# Editing a nanobody against a plant nucleoside-triphosphatase homolog

The target is a cancer-related nucleoside-triphosphatase homolog from Mesangiospermae.

Target sequence: MAAAPSRCLLVTGPPVSPPKPSSFPPTTASRPHAPGFWYPQGVGKTTLVMRVFETLKGSHPNLTIRGFYTREVRESGERVGFEVVTLDGRSGLLSSSKVSSPESVRWPTVGKYKVDVASLESLALPELQVKEETDLFIIDEVGKMELFSSAFFPAVMRVIEYNIPVLATIPIPRHGQDIPGVARLRNHPGAAVFTLNTGNRDMMRDTIYNQLNSLLQNR

Starting nanobody, numbered sequentially along the chain: QVQLQESGGGLVMTGGSLRLSCAVSGRTDSVKATAWFRQAPGKEREFVSGMLYSDDSTYSADSVKDRFTISRDKTKNTVYLQMNSLKPEDTAVYYCAASLRFISSDNLKAGGRLYWGQGTQVTVSS

The two are predicted to dock like this:
Amino acid sequence: MAAAPSRCLLVTGPPVSPPKPSSFPPTTASRPHAPGFWYPQGVGKTTLVMRVFETLKGSHPNLTIRGFYTREVRESGERVGFEVVTLDGRSGLLSSSKVSSPESVRWPTVGKYKVDVASLESLALPELQVKEETDLFIIDEVGKMELFSSAFFPAVMRVIEYNIPVLATIPIPRHGQDIPGVARLRNHPGAAVFTLNTGNRDMMRDTIYNQLNSLLQNR
Amino acid sequence: QVQLQESGGGLVMTGGSLRLSCAVSGRTDSVKATAWFRQAPGKEREFVSGMLYSDDSTYSADSVKDRFTISRDKTKNTVYLQMNSLKPEDTAVYYCAASLRFISSDNLKAGGRLYWGQGTQVTVSS
Repeated sequence: MAAAPSRCLLVTGPPVSPPKPSSFPPTTASRPHAPGFWYPQGVGKTTLVMRVFETLKGSHPNLTIRGFYTREVRESGERVGFEVVTLDGRSGLLSSSKVSSPESVRWPTVGKYKVDVASLESLALPELQVKEETDLFIIDEVGKMELFSSAFFPAVMRVIEYNIPVLATIPIPRHGQDIPGVARLRNHPGAAVFTLNTGNRDMMRDTIYNQLNSLLQNR
Repeated sequence: QVQLQESGGGLVMTGGSLRLSCAVSGRTDSVKATAWFRQAPGKEREFVSGMLYSDDSTYSADSVKDRFTISRDKTKNTVYLQMNSLKPEDTAVYYCAASLRFISSDNLKAGGRLYWGQGTQVTVSS
């Protein structure tokens, strides 16, 4: 009897910094479309997840996919925080190094960033409601910032236990240890972990796409 | 909750034609596929014809592929089965079914996790 395939696919790995913007690629006269794209941009976990999302939507336009992703917010080239973006395009603050409002005094912090838990909850929690017509959840990221919300992790667990495909990102362990919520996901019996690095991103993207596609087609 | 109501069954002579209708109501914007199945006395229910709404592709069982055509009217939320050149072995209760989830053609043919109508009898006599 073959084991059932994992329905929760967790992407982890170090954040991949974009290349420094100070140089062109090497001479590539045979590549006329290179000028606006000197190095691969956003080659980390979020880029992989969104590439997979776009390929699935292209292959199966009628899929109902819910969830959210996160993206950097930059001012004058400096990263000043992160946003939560729902898959239908609504967005709001996740965290910022530039917030000085009275209510932000009590916000939790990660490094220099104050985390707007209320904003995260207002955007992410509605997208994690389990509905019969949902074919796939995308959750980028189940990480330290998001886990300051006491409502967020239970919502993630309800999604995972619902037994439909989930594609999520989690942070790489620090000092060999996950934070407790992430550890529970990584060790969940319905989860498979995919470790992204600079050498495997294309293969990993294809592997994750093929597994999700198979899960969707074999439901 | 999606609801499916078949109509159009009845008695017809060998060689004749019938058109079955399936009115789909409730959550119609969430329907991603529909299909017709049939069950003859003493037999298991079998796939007849189906449609995936992502690209309107259609699939039919080999026994009916040149005689039966599935179609839909998007504005009326109605699915049809045009049955031509009917044979006595086509006698069965015909069921309309729908999926609210993405479904492959193979799983649609297998009949899993679908919503079902109550069926309409088709009887083909010599």

All structures and outcomes here are computed predictions, and none has been measured in an experiment.

## The CDR3 loop

Candidate 1. In the model, do the binder edits Phe102Tyr and Asn107Ser tighten or loosen the complex?

Prediction: They loosen it. These CDR3 edits add a hydroxyl to an aromatic ring and shorten a polar side chain. Neither this candidate nor the starting design can be placed reliably on the target, so contacts cannot explain the loss. The starting design remains the baseline.

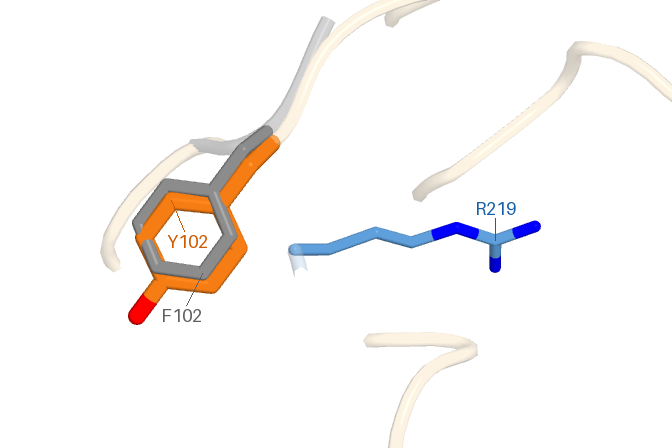
Phe102Tyr near target Arg219, with the old binder laid onto the new pose, the old side chain gray, the new one orange and target residues blue. Throughout, dashed lines are the polar contacts of just the one model drawn; the text follows the consensus of the predictions, so the two can differ.

Candidate 2. Would Asn107Tyr hurt the binder's modelled grip?

Prediction: Yes, it would weaken binding. A large aromatic ring replaces a small amide, but the binder's position stays uncertain and offers no explanation. The edit is dropped.

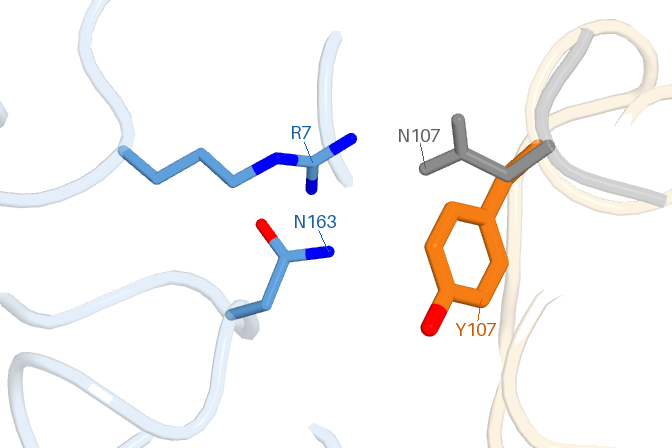
Asn107Tyr with target Arg7 and Asn163, the old binder laid onto the new pose.

Candidate 3. Does Phe102Leu leave predicted binding unchanged?

Prediction: No, binding goes down. Leucine keeps the position hydrophobic but gives up the flat ring. Again there is no dependable pose to interpret, and Phe102 stays.

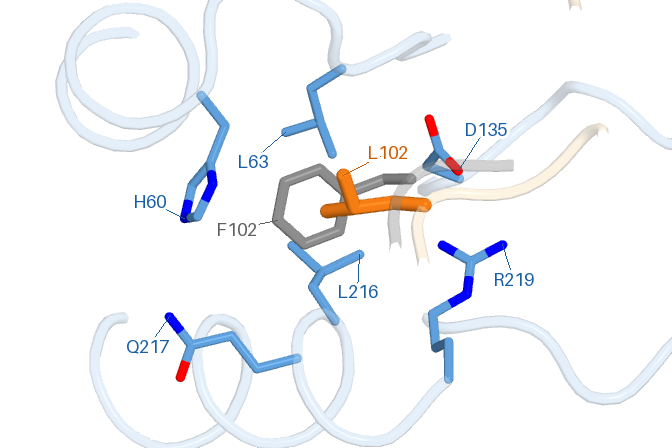
Phe102Leu with target His60, Leu63, Asp135, Leu216, Gln217 and Arg219.

## CDR1 and the neighbouring loops

Candidate 4. If we make Ser30Tyr, do we lose predicted affinity?

Prediction: No, we gain a great deal. With this CDR1 edit, the binder settles into a defined pose. Tyr30 rests against target Thr64, on a strand, and Glu133, in a loop, and it hydrogen-bonds to target Arg66. Tyrosine probably suits this polar patch because it offers a broad ring for packing and a hydroxyl at a distance serine cannot reach. This candidate becomes the baseline.

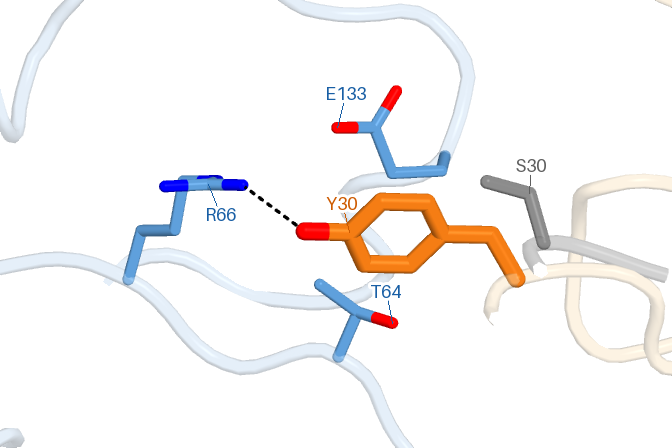
Ser30Tyr with target Thr64, Arg66 and Glu133.

Candidate 5. In the model, do Tyr30Trp and Leu100Phe tighten or loosen the complex?

Prediction: They loosen it sharply. In the baseline, binder Tyr30 and CDR3's Leu100 both lie against target Glu133, and Tyr30 also meets Thr64 and Arg66. After the edits, no reliable pose remains. Enlarging both side chains may crowd this spot, and tryptophan lacks the hydroxyl, but neither edit can be blamed alone. Both are discarded.

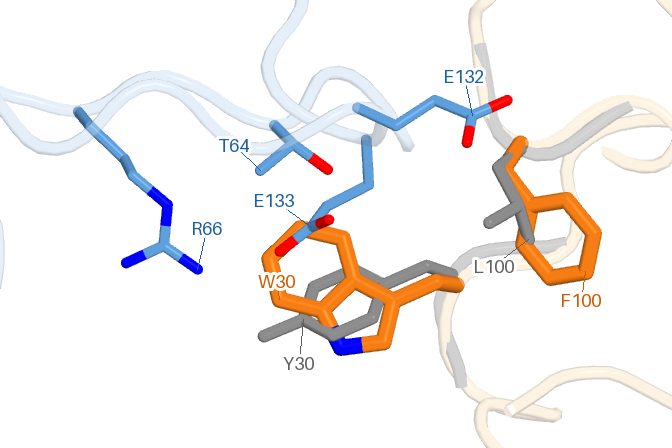
Tyr30Trp and Leu100Phe with target Thr64, Arg66, Glu132 and Glu133, the variant laid onto the earlier design's pose.

Candidate 6. Would Arg27Lys with Ser54Ala hurt the modelled grip?

Prediction: No, it would improve it. In CDR1, Arg27 forms a salt bridge with target Glu133, while its replacement pairs with both Glu132 and Glu133. In CDR2, Ser54 grazes target Asn62, and alanine brushes Pro61 as well. Elsewhere, binder Lys32 comes to rest on target Leu63, and binder Ser104 loses a hydrogen bond to the backbone of target Gln217.

A flexible lysine may fit the acidic loop well, and a methyl group may suit the proline ring, though their contributions cannot be separated. Both edits enter the baseline.

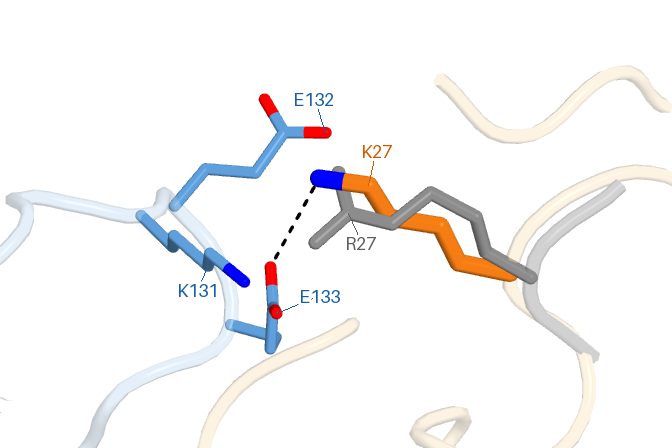
Arg27Lys with target Lys131, Glu132 and Glu133.

Candidate 7. Do Val31Ile and Leu100Ile leave predicted binding unchanged?

Prediction: No, binding goes up. Binder position 31, in CDR1, has no lasting contact with the target as either residue. Ile100 lies against target Glu132 and Glu133, just as Leu100 does. The contacts do not explain the gain, although a subtle change in loop shape or fit is possible. Both edits are carried forward.

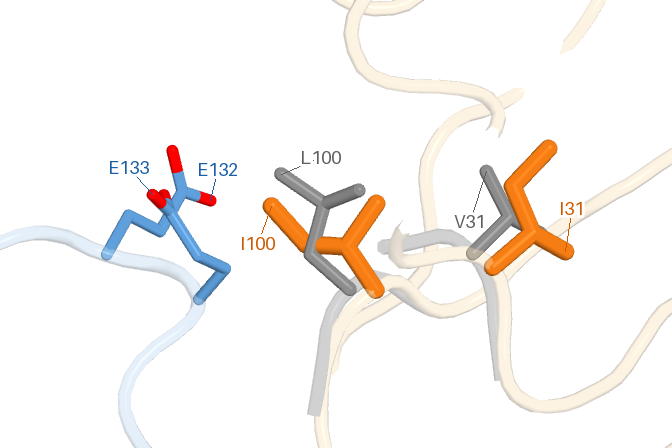
Leu100Ile and Val31Ile with target Glu132 and Glu133.

Candidate 8. If we make Tyr30Ser and Phe102Leu, do we lose predicted affinity?

Prediction: Yes, affinity falls steeply. Ser30 still meets target Glu133 but lacks tyrosine's contact with Thr64. Binder Phe102 sits among target His60, Leu63, Leu216 and Gln217, bridging a loop and the C-terminal helix. Leucine keeps His60, Leu216 and the backbone hydrogen bond to target Asp135, but lets go of Leu63 and Gln217.

Binder Lys32 also slips off Leu63, while binder Asn107 gains contact with target Arg219. The smaller side chains probably leave both sites underfilled. The baseline stands.

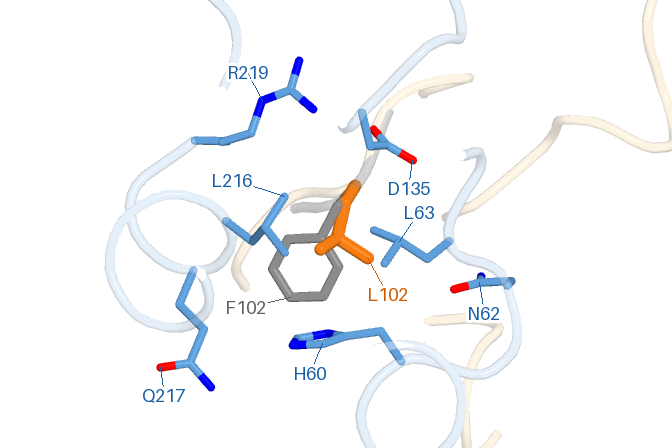
Phe102Leu with target His60, Asn62, Leu63, Asp135, Leu216, Gln217 and Arg219.

## CDR2 and the edges of the interface

Candidate 9. In the model, do Asp56Gly and Ser105Glu tighten or loosen the complex?

Prediction: Neither; the complex is about as stable as before. The edits remove a negative charge from CDR2 and add one to CDR3, at positions that make no persistent target contact before or after. Binder Ser104 regains its hydrogen bond to the target Gln217 backbone without evident benefit. Neither edit is kept.

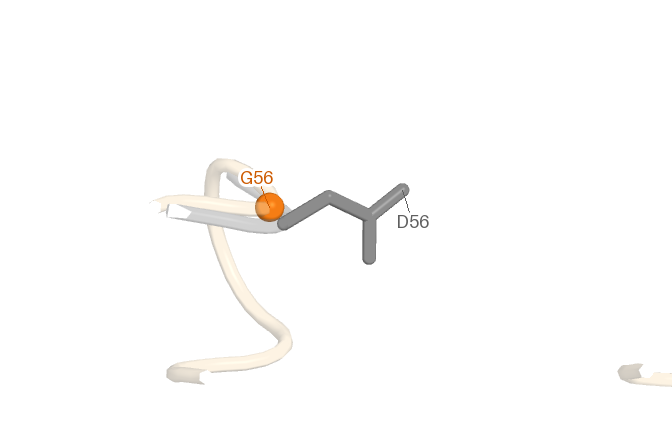
Asp56Gly, with no target residue close enough to draw.

Candidate 10. Would Asp56Gly with Asp106Ser hurt the modelled grip?

Prediction: No, binding should hold roughly steady. This pair removes acidic side chains from both CDR2 and CDR3. Neither the old nor the new residues engage the target consistently, which probably explains the tolerance. The baseline is retained.

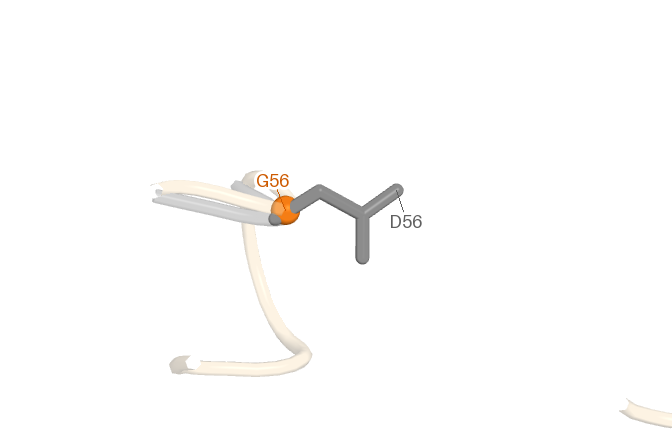
Asp56Gly, without any target residue in drawing range.

Candidate 11. Does Asp56Gly alone leave predicted binding unchanged?

Prediction: Yes, essentially unchanged. Neither aspartate nor glycine has a steady target partner here. Isolating this edit suggests that the previous two results do not hide a large gain cancelled by a large loss. Asp56 stays.

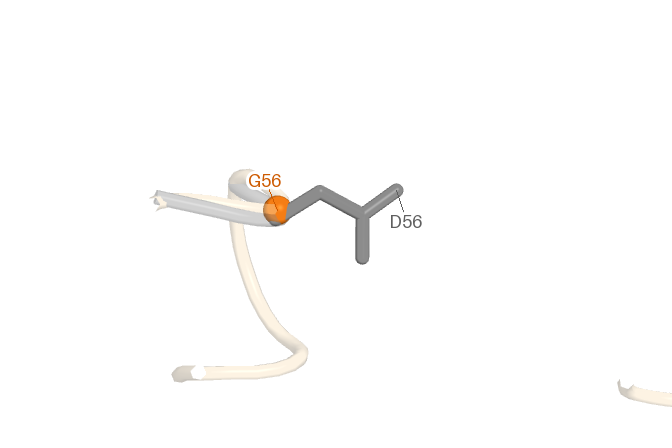
Asp56Gly on its own, with no target residue near enough to show.

Candidate 12. If we make Tyr30Gly and Ala54Pro, do we lose predicted affinity?

Prediction: Yes, a great deal. Glycine gives up Tyr30's packing against target Thr64 and Glu133, and proline shifts position 54 from target Pro61 to Asn62. Binder Lys32 leaves target Leu63 and hydrogen-bonds to the Glu133 backbone. The backbone of binder Tyr53 gains a hydrogen bond to Asn62, and binder Phe102 gains packing against target Asp135.

These new contacts do not make up the difference. The missing ring is a plausible cause, but proline may also constrain CDR2 unfavorably. Both edits are dropped.

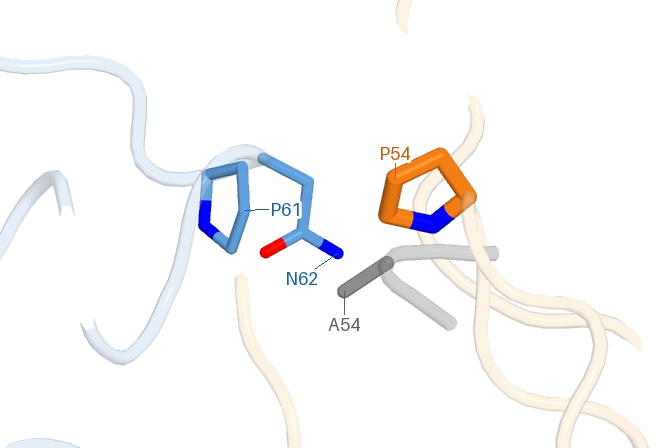
Ala54Pro with target Pro61 and Asn62.

Candidate 13. In the model, does Tyr53Asp tighten or loosen the complex?

Prediction: Neither; there is little difference. This CDR2 position only skims target Asn62, whether it holds an aromatic ring or a short acid. A tyrosine at the rim apparently adds little when it has so little surface to rest on. The baseline keeps Tyr53.

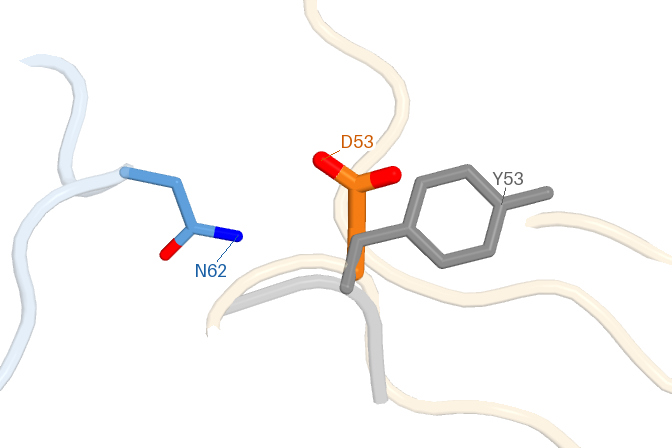
Tyr53Asp with target Asn62.

## Charged residues around the binding loops

Candidate 14. Would Asp29Ser with Asp106Ser hurt the modelled grip?

Prediction: No, binding should stay about level. Binder position 29 in CDR1 and position 106 in CDR3 lack stable target contacts with either side chain. Removing negative charge might seem useful against an acidic patch, but these residues are probably too far from it to matter. The edits are not adopted.

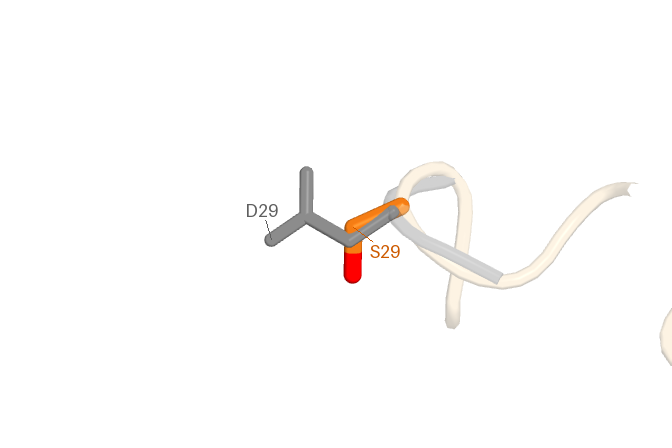
Asp29Ser, with no target residue close enough to draw.

Candidate 15. Do Lys32Leu and Ala54Pro leave predicted binding unchanged?

Prediction: No, binding drops sharply. In the baseline, CDR1's Lys32 lies along target Asn62 and Leu63, hydrogen-bonds to Thr64 and forms a salt bridge with Asp135, while binder Ala54 rests on target Pro61. The edited binder has no trustworthy pose.

Leucine can supply neither the hydrogen bond nor the charge, which could account for the loss. However, Ala54Pro also appears in candidate 12 and may contribute to both declines. The baseline stands.

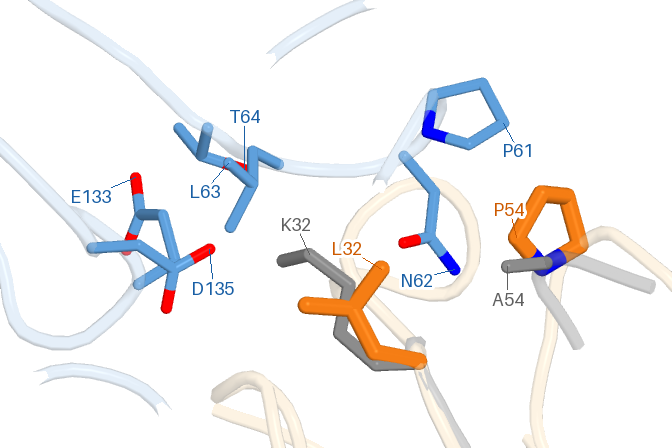
Lys32Leu and Ala54Pro with target Pro61, Asn62, Leu63, Thr64, Glu133 and Asp135, the variant laid onto the earlier design's pose.

Candidate 16. If we make Asp29Ser and Asp55Asn, do we lose predicted affinity?

Prediction: No, affinity is largely kept. Neutral polar residues replace acids in CDR1 and CDR2, and neither position holds on to the target before or after. Binder Phe102 picks up contact with target Asp135, to no clear advantage. The baseline is unchanged.

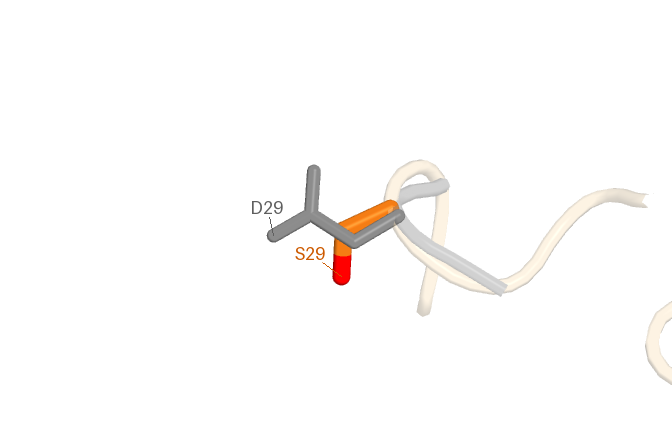
Asp29Ser, without any target residue in drawing range.

## Position 30 in CDR1

Candidate 17. In the model, does Tyr30Ser alone tighten or loosen the complex?

Prediction: It loosens it. Serine keeps contact with target Glu133 but loses Thr64. Binder Lys32 gains a hydrogen bond to the Glu133 backbone, and binder Ser104 touches target Gln217 and hydrogen-bonds to its backbone, yet these do not compensate.

This result isolates the value of Tyr30. The loss is smaller than in candidate 8, suggesting that Phe102Leu adds a cost of its own there. Tyr30 stays.

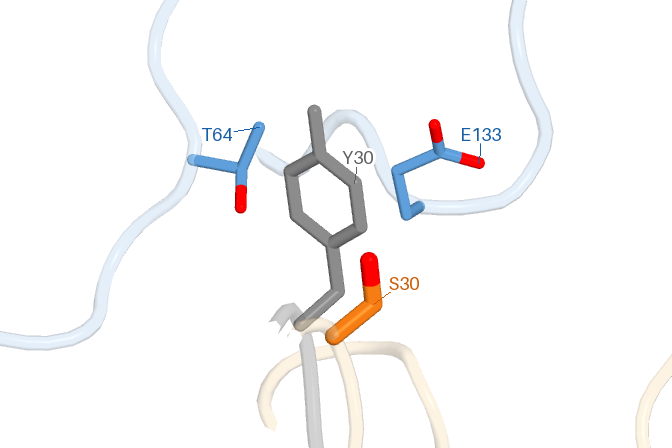
Tyr30Ser with target Thr64 and Glu133.

## What this target wants from a binder

The best design overall is candidate 7, which carries Arg27Lys, Ser30Tyr, Val31Ile, Ser54Ala and Leu100Ile. It is predicted to bind far better than the starting design, although confidence in its interface is only moderate.

Final sequence: QVQLQESGGGLVMTGGSLRLSCAVSGKTDYIKATAWFRQAPGKEREFVSGMLYADDSTYSADSVKDRFTISRDKTKNTVYLQMNSLKPEDTAVYYCAASIRFISSDNLKAGGRLYWGQGTQVTVSS

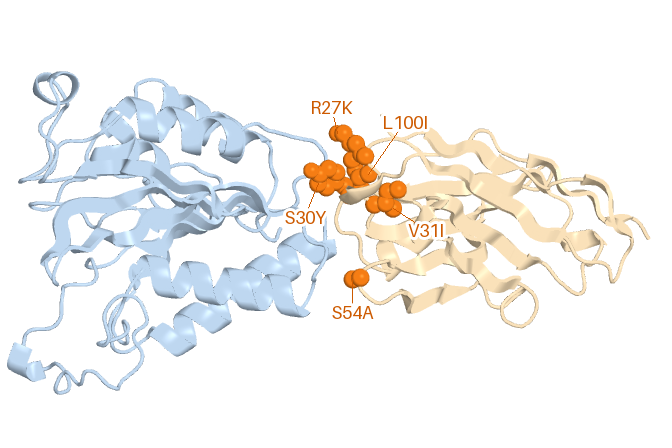
The whole final complex, with the target pale blue, the binder pale orange and the side chains that differ from the start as orange spheres.

The predictions favor aromatic rings at two binder positions. Tyr30 spans target Thr64 and Glu133 and has the clearest support from single edits. Phe102 fills the site among target His60, Leu63, Leu216 and Gln217, with its backbone bonded to Asp135.

They also favor positive side chains that reach the target's acidic loop, with binder Lys27 at Glu133 and Lys32 at Asp135. A branched hydrophobic residue, Ile100, suits the surface of target Glu132 and Glu133, and a small one, Ala54, suits Pro61. Support for these four choices comes from contacts and paired edits, so it is less certain.

Completing the interface, binder Asn107 hydrogen-bonds to the target Gln217 backbone, and binder Tyr115 to target Glu132. Binder Arg101 rests against Glu132 and target Arg219, where the like charges may repel, though no candidate tests this.

The predictions argue against shrinking binder positions 30 or 102. With less certainty, they also argue against enlarging 30 and 100 together, removing the charge at 32 or placing proline at 54. The edits tried at 29, 53, 55, 56, 105 and 106 make little difference, so the model favors attention to side chains that sit squarely against the target.